The target is an OB-fold protein from Eggerthella.

Target sequence: MVYHAWKYDDPSLSYNSYTVADLLNELEGNAMRAKDAHKNELVQLKGYIAGFDASGSYVTVGTSDRWSFDDVRCDIETDEQKAILSDHSVGDYICLQGKITMVGELLGYSMDIHRIL

Starting nanobody, the first parent, numbered sequentially from its first residue: QVQLVESGGGVVQPGRSLRLSCAASGSISYLRLMGWYRQAPGKQRELVASIKSGDGKTNYADSVKGRFTISRDNSKNTMYLQMNSLKPEDTAVYYCYALVLVFASAYSYQKVLYWGQGTQVTVSS

This is the structural model for those sequences.
Amino acid sequence: MVYHAWKYDDPSLSYNSYTVADLLNELEGNAMRAKDAHKNELVQLKGYIAGFDASGSYVTVGTSDRWSFDDVRCDIETDEQKAILSDHSVGDYICLQGKITMVGELLGYSMDIHRIL
Amino acid sequence: QVQLVESGGGVVQPGRSLRLSCAASGSISYLRLMGWYRQAPGKQRELVASIKSGDGKTNYADSVKGRFTISRDNSKNTMYLQMNSLKPEDTAVYYCYALVLVFASAYSYQKVLYWGQGTQVTVSS
């Protein structure tokens, strides 16, 4: 397997770091402001895997409260990402980089995964 | 599949009360959250109130806090919105919604959002 030095290959890319709890608190506080701040933002998301889509299209990443189901939908974009995630389990701590694609009061956050760290 | 049917809308004078109902039916896996959105002509849809199934935690829009109360009757699969001290600015179509978790396994689920058809509430003299 060849390592890719993505961060050093394009130093103009900057990913702002958040936990899932940070993002959920902002959404609960003011959904309009959360949308203005985070839609299309490049983020590094930290949290706990809450679930896996059976078809392999996405995973959900939540807080340490596994049963809250307050989480971020993280869309799987490549077969490589799918392979990496298939070796994980619910409850694993995970760090992802990607782009937030949706911010809504009802369905919460969605993002496209760029890489799994 | 889940169906949501609203009732209780109508025309009332300012200061009066209405009670909206939303009956849920169908194949309901896990009902995570129910609530009400409203949309007035020319405005974006606005969250009014929500209630979580697990802990019963409620949330309200600032514009309705203290006047509206959301509640749930688990025995009838029905949710209610008690709307007191109604104002002309409460005039809108009110939509019931439900967020359902659909599990393929203990570790695999989807969030599915269902909407009712809406019920008109008009507050005018």

The structures are computed models, and each change in binding reported here is likewise a prediction, not a measurement.

The first candidate carries the mutation G54->K in CDR2. In the parent, G54 has no steady contact with the target. Predicted binding verdict, G54->K in the binder: steady. The parent is retained. The new lysine comes only marginally near the target's D65, W67 and S68, and the binder's Y109 no longer packs against the target's G51 in the model. A long, charged side chain that finds no firm partner probably has little to contribute.

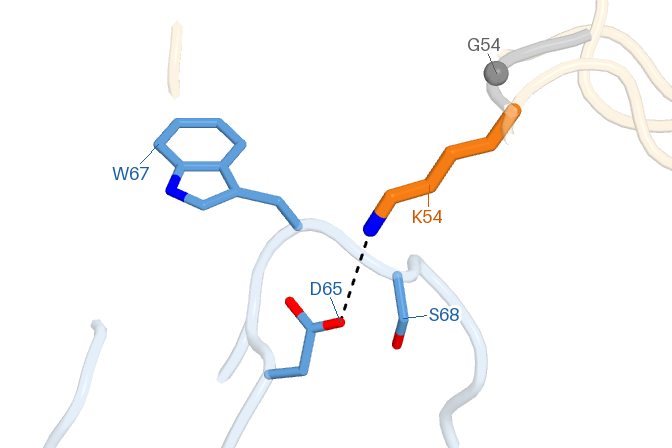
Close-up of G54->K with the target's D65, W67 and S68; here and in the other close-ups the old side chain is gray, the new one orange and the target's residues blue. In every panel, a dashed line is a polar contact in that particular model; the discussion ignores those that don't recur across predictions.

The next candidate carries S108->N in CDR3. The parent's S108 side chain hydrogen-bonds to the backbone of the target's F52 and A54, and the residue also packs against A54. When S108->N is introduced into the parent, predicted binding to the target holds steady, and the parent stays as it is. N108 is not placed with confidence, so its contacts cannot be compared with those of serine. Asparagine is also small and polar, which may be why the exchange is tolerated.

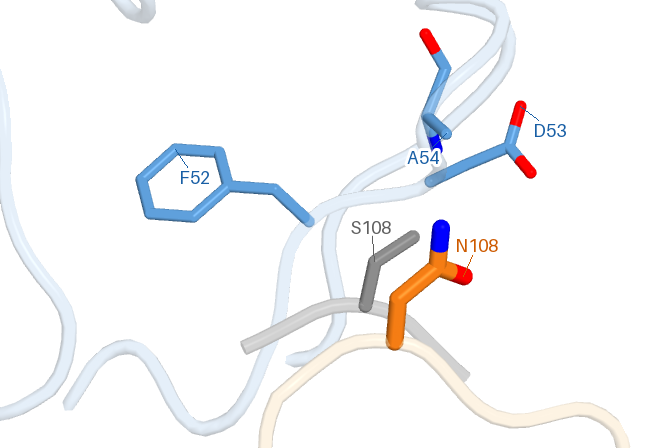
Close-up of S108->N with the target's F52, D53 and A54.

Two CDR3 mutations are combined next, L101->V/L113->W. In the parent, L101 packs against the target's F69 and L113 against the target's L106. Change: L101->V/L113->W. Predicted effect on the binder's hold on the target: looser. The candidate is set aside. Neither new side chain has a reliable modelled position. Valine is smaller than leucine and tryptophan much larger, so either could disturb the nonpolar packing, but the pair does not show which one matters.

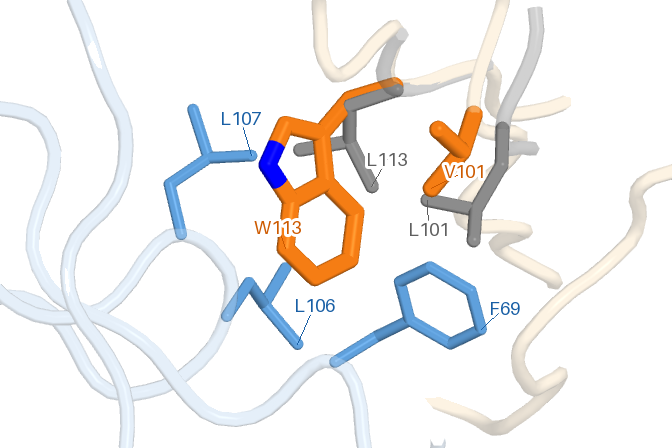
Close-up of L101->V/L113->W, laid onto the earlier design's pose, with the target's F69, L106 and L107.

The following candidate carries Y107->G in CDR3. The parent's Y107 pairs backbone to backbone with the target's F52, and it packs against V90. Predicted binding verdict, Y107->G in the binder: steady. The parent does not change. The model gives no trustworthy placement for G107, so the fate of the backbone pairing is unclear. Since glycine has no side chain, the result suggests that the tyrosine side chain adds little to predicted binding here.

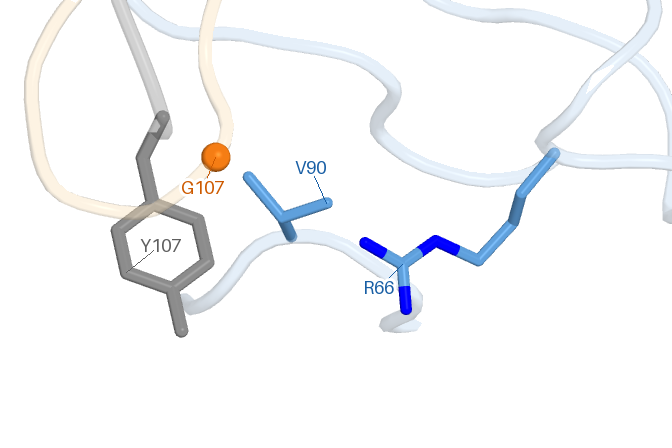
Close-up of Y107->G with the target's R66 and V90.

L99->Y, also in CDR3, is tried next. L99 sits at the margin of the interface, with only faint contact to the target's L106 and L107. When L99->Y is introduced into the parent, predicted binding to the target declines, and the mutation is not kept. Y99 cannot be positioned confidently. Tyrosine is bulkier and more polar than leucine, which may suit this nonpolar edge poorly, although the contacts do not establish the cause.

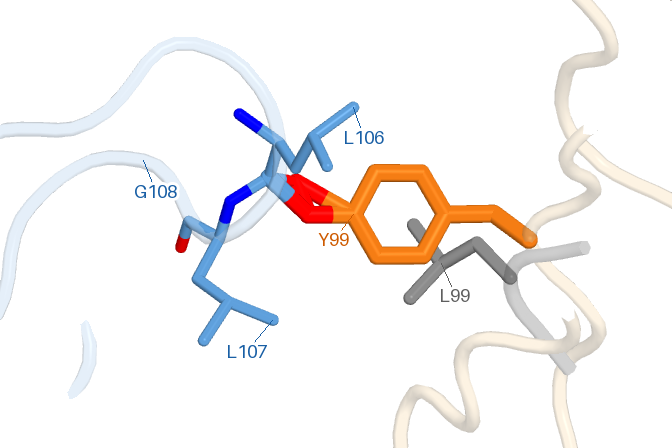
Close-up of L99->Y with the target's L106, L107 and G108.

Another candidate joins N59->R in CDR2 with Y97->E in CDR3. In the parent, N59 makes only slight contact with the target's E28, while Y97 packs against L106. Change: N59->R/Y97->E. Modelled effect on the binder's hold on the target: looser. The parent remains in place. No dependable contacts are seen for R59 or E97. Arginine could in principle attract the acidic E28, whereas glutamate places a charge beside a leucine; the latter is a plausible cost, but the two effects are not separated.

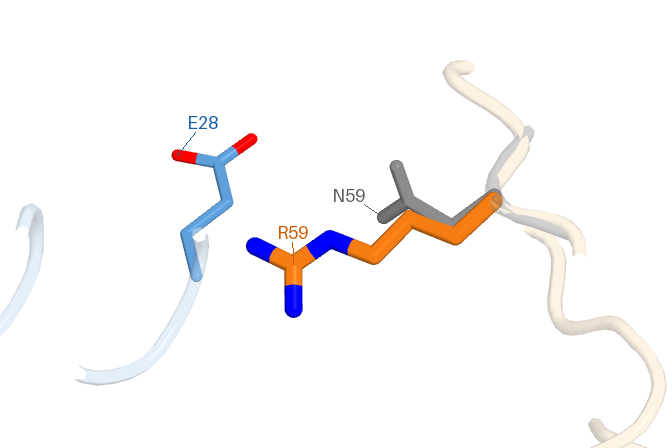
Close-up of N59->R, laid onto the earlier design's pose, with the target's E28.

The mutations Y109->L/K111->G fall near the end of CDR3. The parent's Y109 packs against the target's G51 and F69, makes a backbone hydrogen bond to Y58, and reaches T60 and D71 with side-chain hydrogen bonds. K111 hydrogen-bonds to the backbone of F69 and forms a salt bridge with D71. Predicted binding verdict, Y109->L/K111->G in the binder: worsened. The candidate is dropped. Neither replacement has a confident pose. Leucine cannot form the tyrosine's side-chain hydrogen bonds and glycine carries no positive charge, so both changes may contribute, in unknown shares.

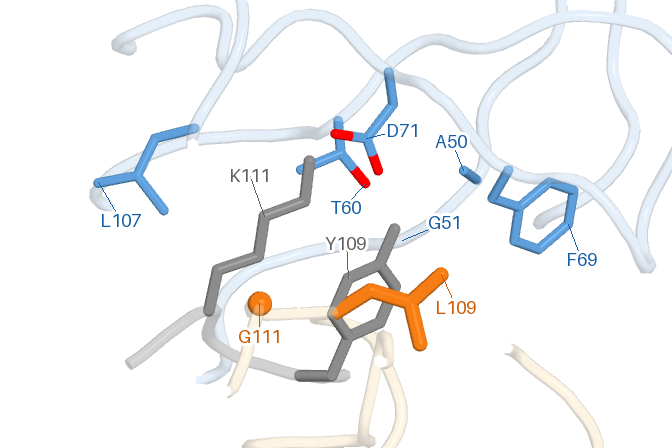
Close-up of Y109->L/K111->G with the target's A50, G51, T60, F69, D71 and L107.

Between those two positions, Q110->I is tested. The parent's Q110 makes only light contact with the target's Y58. When Q110->I is introduced into the parent, predicted binding to the target holds steady, and the parent is kept. I110 touches Y58 just as lightly, while the neighboring Y109 loses its packing against G51. A side chain so little engaged is probably free to change from polar to nonpolar without much consequence.

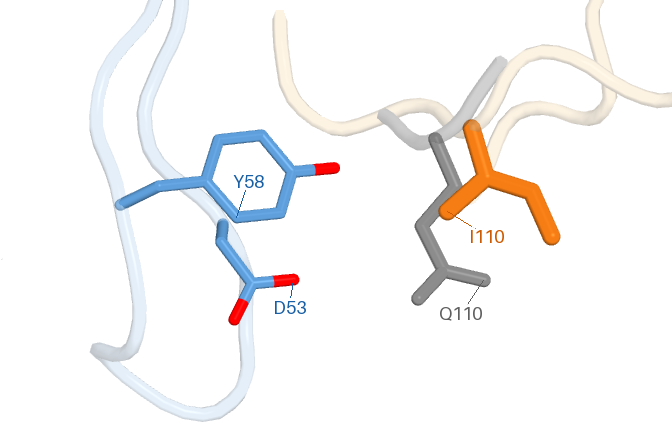
Close-up of Q110->I with the target's D53 and Y58.

Y109->V then alters the tyrosine alone, in the same parent and with the same starting contacts: packing against the target's G51 and F69, a backbone hydrogen bond to Y58, and side-chain hydrogen bonds to T60 and D71. Change: Y109->V. Expected effect on the binder's hold on the target: looser. The parent stands. V109 has no well-defined pose. Valine lacks both the aromatic ring and the hydroxyl group, so the likely loss is of packing and polar contacts together.

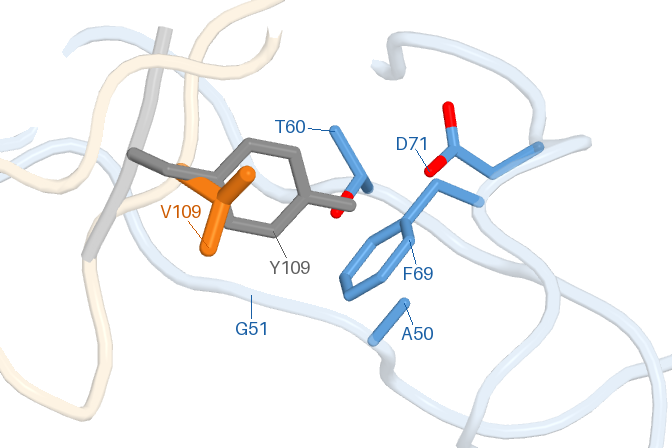
Close-up of Y109->V with the target's A50, G51, T60, F69 and D71.

The next candidate combines S108->I and L113->G, both in CDR3. In the parent, S108 hydrogen-bonds through its side chain to the backbone of the target's F52 and A54 and packs against A54, while L113 packs against L106. Predicted binding verdict, S108->I/L113->G in the binder: worsened. The parent is unchanged. The new residues are both poorly defined in the model. Isoleucine cannot make serine's side-chain hydrogen bonds, and glycine has no side chain to pack, but the pair leaves their separate effects unresolved.

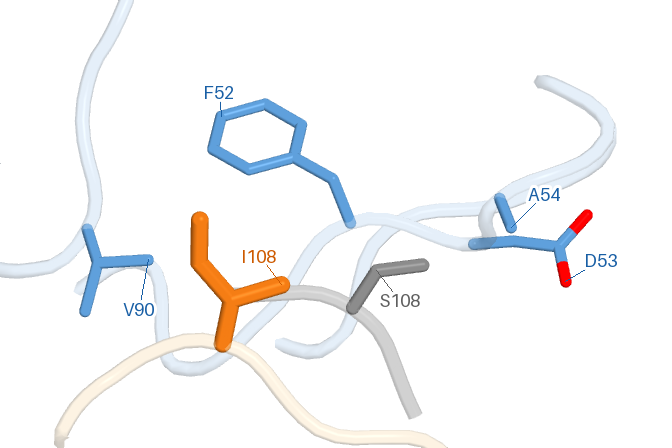
Close-up of S108->I with the target's F52, D53, A54 and V90.

L101->A returns to the CDR3 leucine that packs against the target's F69. When L101->A is introduced into the parent, predicted binding to the target improves by a large margin, and this candidate becomes the new parent. A101 still packs against F69. Elsewhere, Y30 now packs against the target's W67, the R32 side chain hydrogen-bonds to the backbone of F69, and K52 gains a salt bridge with E28. The smaller side chain may leave room for these neighbors to settle more closely.

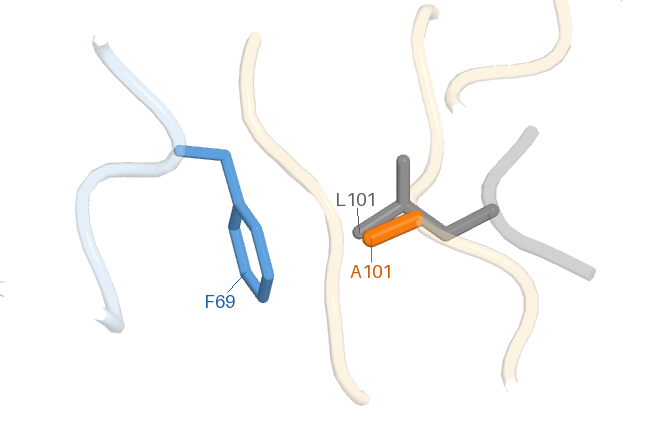
Close-up of L101->A with the target's F69.

In this new parent, K111->V replaces the CDR3 lysine, whose side chain hydrogen-bonds to the backbone of the target's F69 and whose charge pairs with D71. Change: K111->V. Predicted effect on the binder's hold on the target: much looser. The L101->A parent is retained. V111 is not confidently placed. Valine is uncharged and cannot hydrogen-bond through its side chain, so it probably leaves the acidic D71 without its partner.

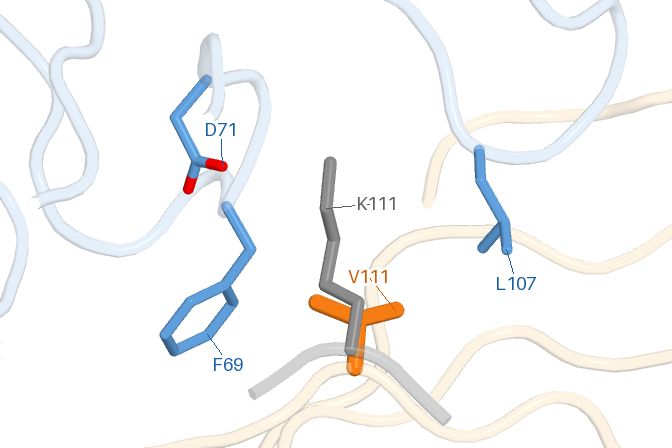
Close-up of K111->V with the target's F69, D71 and L107.

Y30->T lies in CDR1, where the parent's tyrosine packs against the target's W67 and F69. Predicted binding verdict, Y30->T in the binder: much worsened. The mutation is not carried forward. T30 keeps only a glancing contact with F69, and the K111 side chain shifts its hydrogen bond from the backbone of F69 to that of L107. Threonine is small and has no aromatic ring, so it probably cannot cover the two target aromatics as tyrosine does.

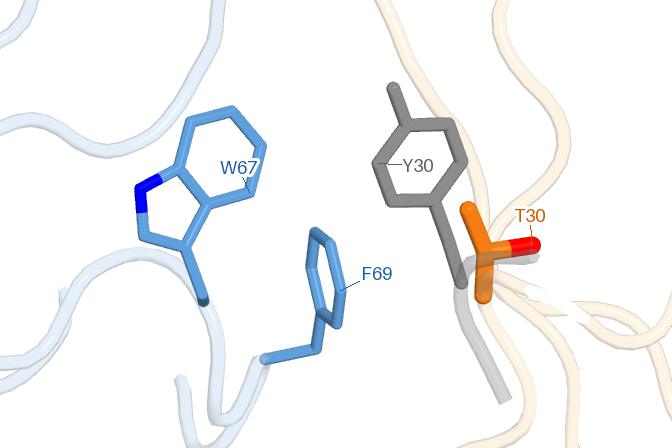
Close-up of Y30->T with the target's W67 and F69.

The candidate R32->V/S53->A changes CDR1 and CDR2 together. The parent's R32 packs against the target's F69, hydrogen-bonds to its backbone and forms a salt bridge with D70; S53 has no steady target contact. When R32->V/S53->A is introduced into the parent, predicted binding to the target improves, and both mutations enter the new parent. V32 still packs against F69 but gives up the polar contacts, and A53 remains without a steady contact. A nonpolar side chain may suit F69 well enough to offset that loss, though the pair is not separated.

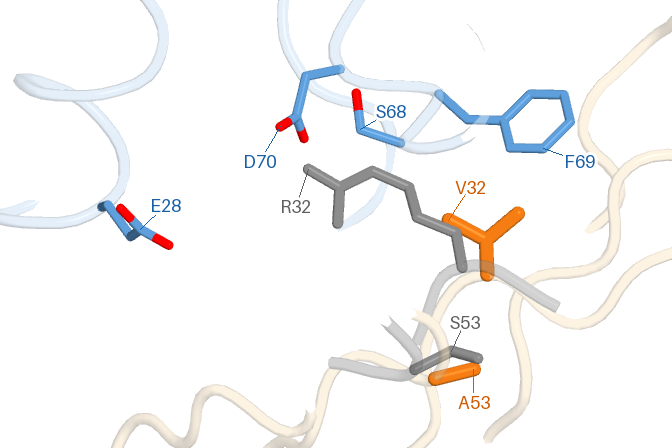
Close-up of R32->V/S53->A with the target's E28, S68, F69 and D70.

Y109->M revisits the CDR3 tyrosine, which in the current parent packs against the target's A50, G51, T60 and F69 and hydrogen-bonds through its side chain to T60 and D71. Change: Y109->M. Computed effect on the binder's hold on the target: much looser. The parent is kept. M109 has no reliable pose. Methionine is sizeable and nonpolar but has neither ring nor hydroxyl group, which suggests that bulk alone cannot replace tyrosine.

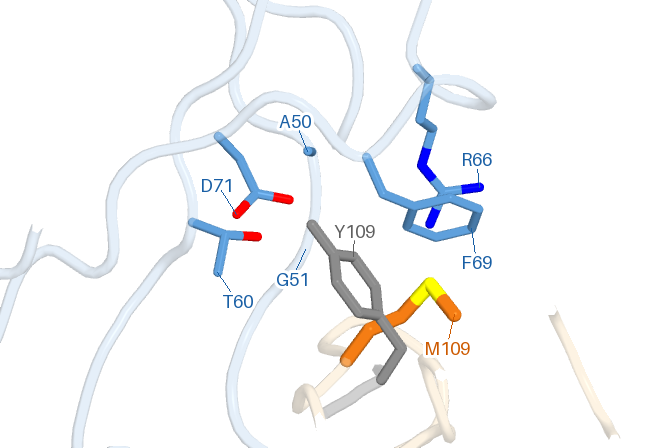
Close-up of Y109->M, laid onto the earlier design's pose, with the target's A50, G51, T60, R66, F69 and D71.

F103->I, in CDR3, replaces a phenylalanine that packs against the target's W67 and F69. Predicted binding verdict, F103->I in the binder: worsened. The parent persists. I103 still packs against W67 but no longer against F69, and S108 loses its hydrogen bond to the backbone of A54. Isoleucine is nonpolar but not aromatic, and it probably covers less of this aromatic pair.

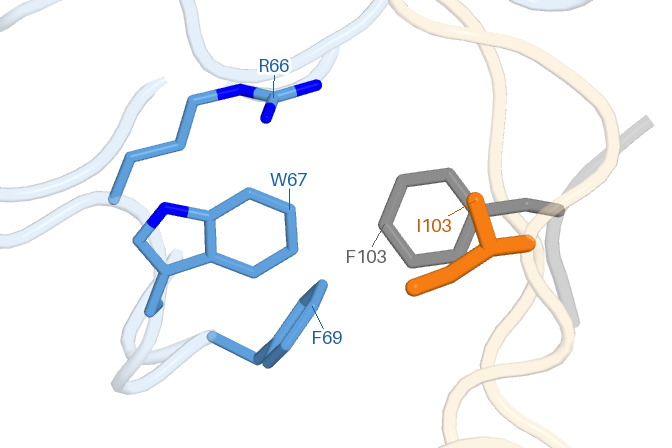
Close-up of F103->I with the target's R66, W67 and F69.

Y107->I returns to the CDR3 residue that pairs backbone to backbone with the target's F52 and packs against V90. When Y107->I is introduced into the parent, predicted binding to the target improves, and the mutation is adopted. I107 keeps the backbone pairing and the V90 contact and adds packing against F52, although S108 again loses its hydrogen bond to the backbone of A54. A compact nonpolar side chain probably suits F52 and V90 better than tyrosine.

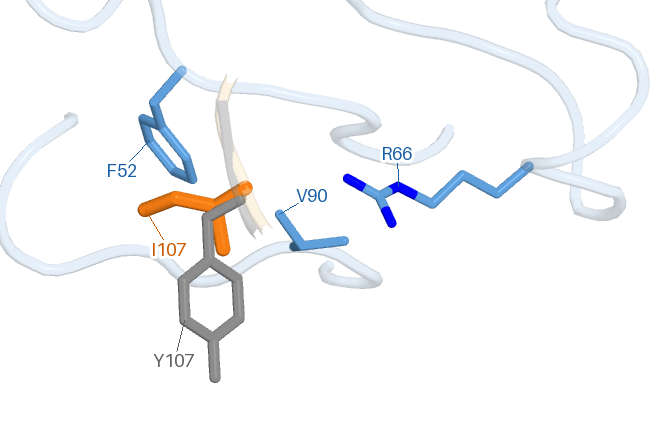
Close-up of Y107->I with the target's F52, R66 and V90.

The best design overall is therefore the starting nanobody with L101->A, R32->V/S53->A and Y107->I, and its predicted binding is far better than at the start.

Final binder: QVQLVESGGGVVQPGRSLRLSCAASGSISYLVLMGWYRQAPGKQRELVASIKAGDGKTNYADSVKGRFTISRDNSKNTMYLQMNSLKPEDTAVYYCYALVAVFASAISYQKVLYWGQGTQVTVSS

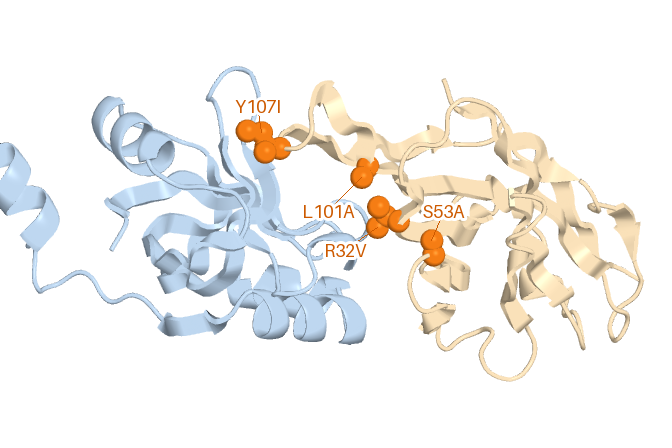
The whole final complex, with the target pale blue, the binder pale orange and the side chains that differ from the start shown as orange spheres.

For this target, the predictions favor a binder that covers W67 and F69 with aromatic side chains, Y30 and F103 in this nanobody; the smaller T30 and the non-aromatic I103 both fare worse. Y109 is best left as tyrosine: valine and methionine each weaken predicted binding on their own, and leucine does so alongside K111->G. K111 should keep its positive charge near D71, since valine alone is strongly unfavorable.

Size matters as well. Position 101 favors alanine against F69, and position 107 favors isoleucine against F52 and V90, whereas glycine at 107, tested in the starting design, brings no gain. Valine at 32 is compatible with better binding, but its share of the gain with S53->A is unknown. S108 tolerates asparagine; isoleucine there has been tried only together with L113->G, in a candidate that loses ground.

Around L106, the modelled contacts favor keeping Y97 and L113, though the evidence comes only from paired mutations, and L99 is better not replaced by tyrosine. K52 and K57 form salt bridges with acidic target residues and look worth keeping, but neither has been varied. Positions 54 and 110 appear to offer little: a new charge at the first and a nonpolar side chain at the second leave predicted binding about level. The main things to avoid are losing the aromatic cover over W67 and F69, and removing the polar and charged partners of T60 and D71.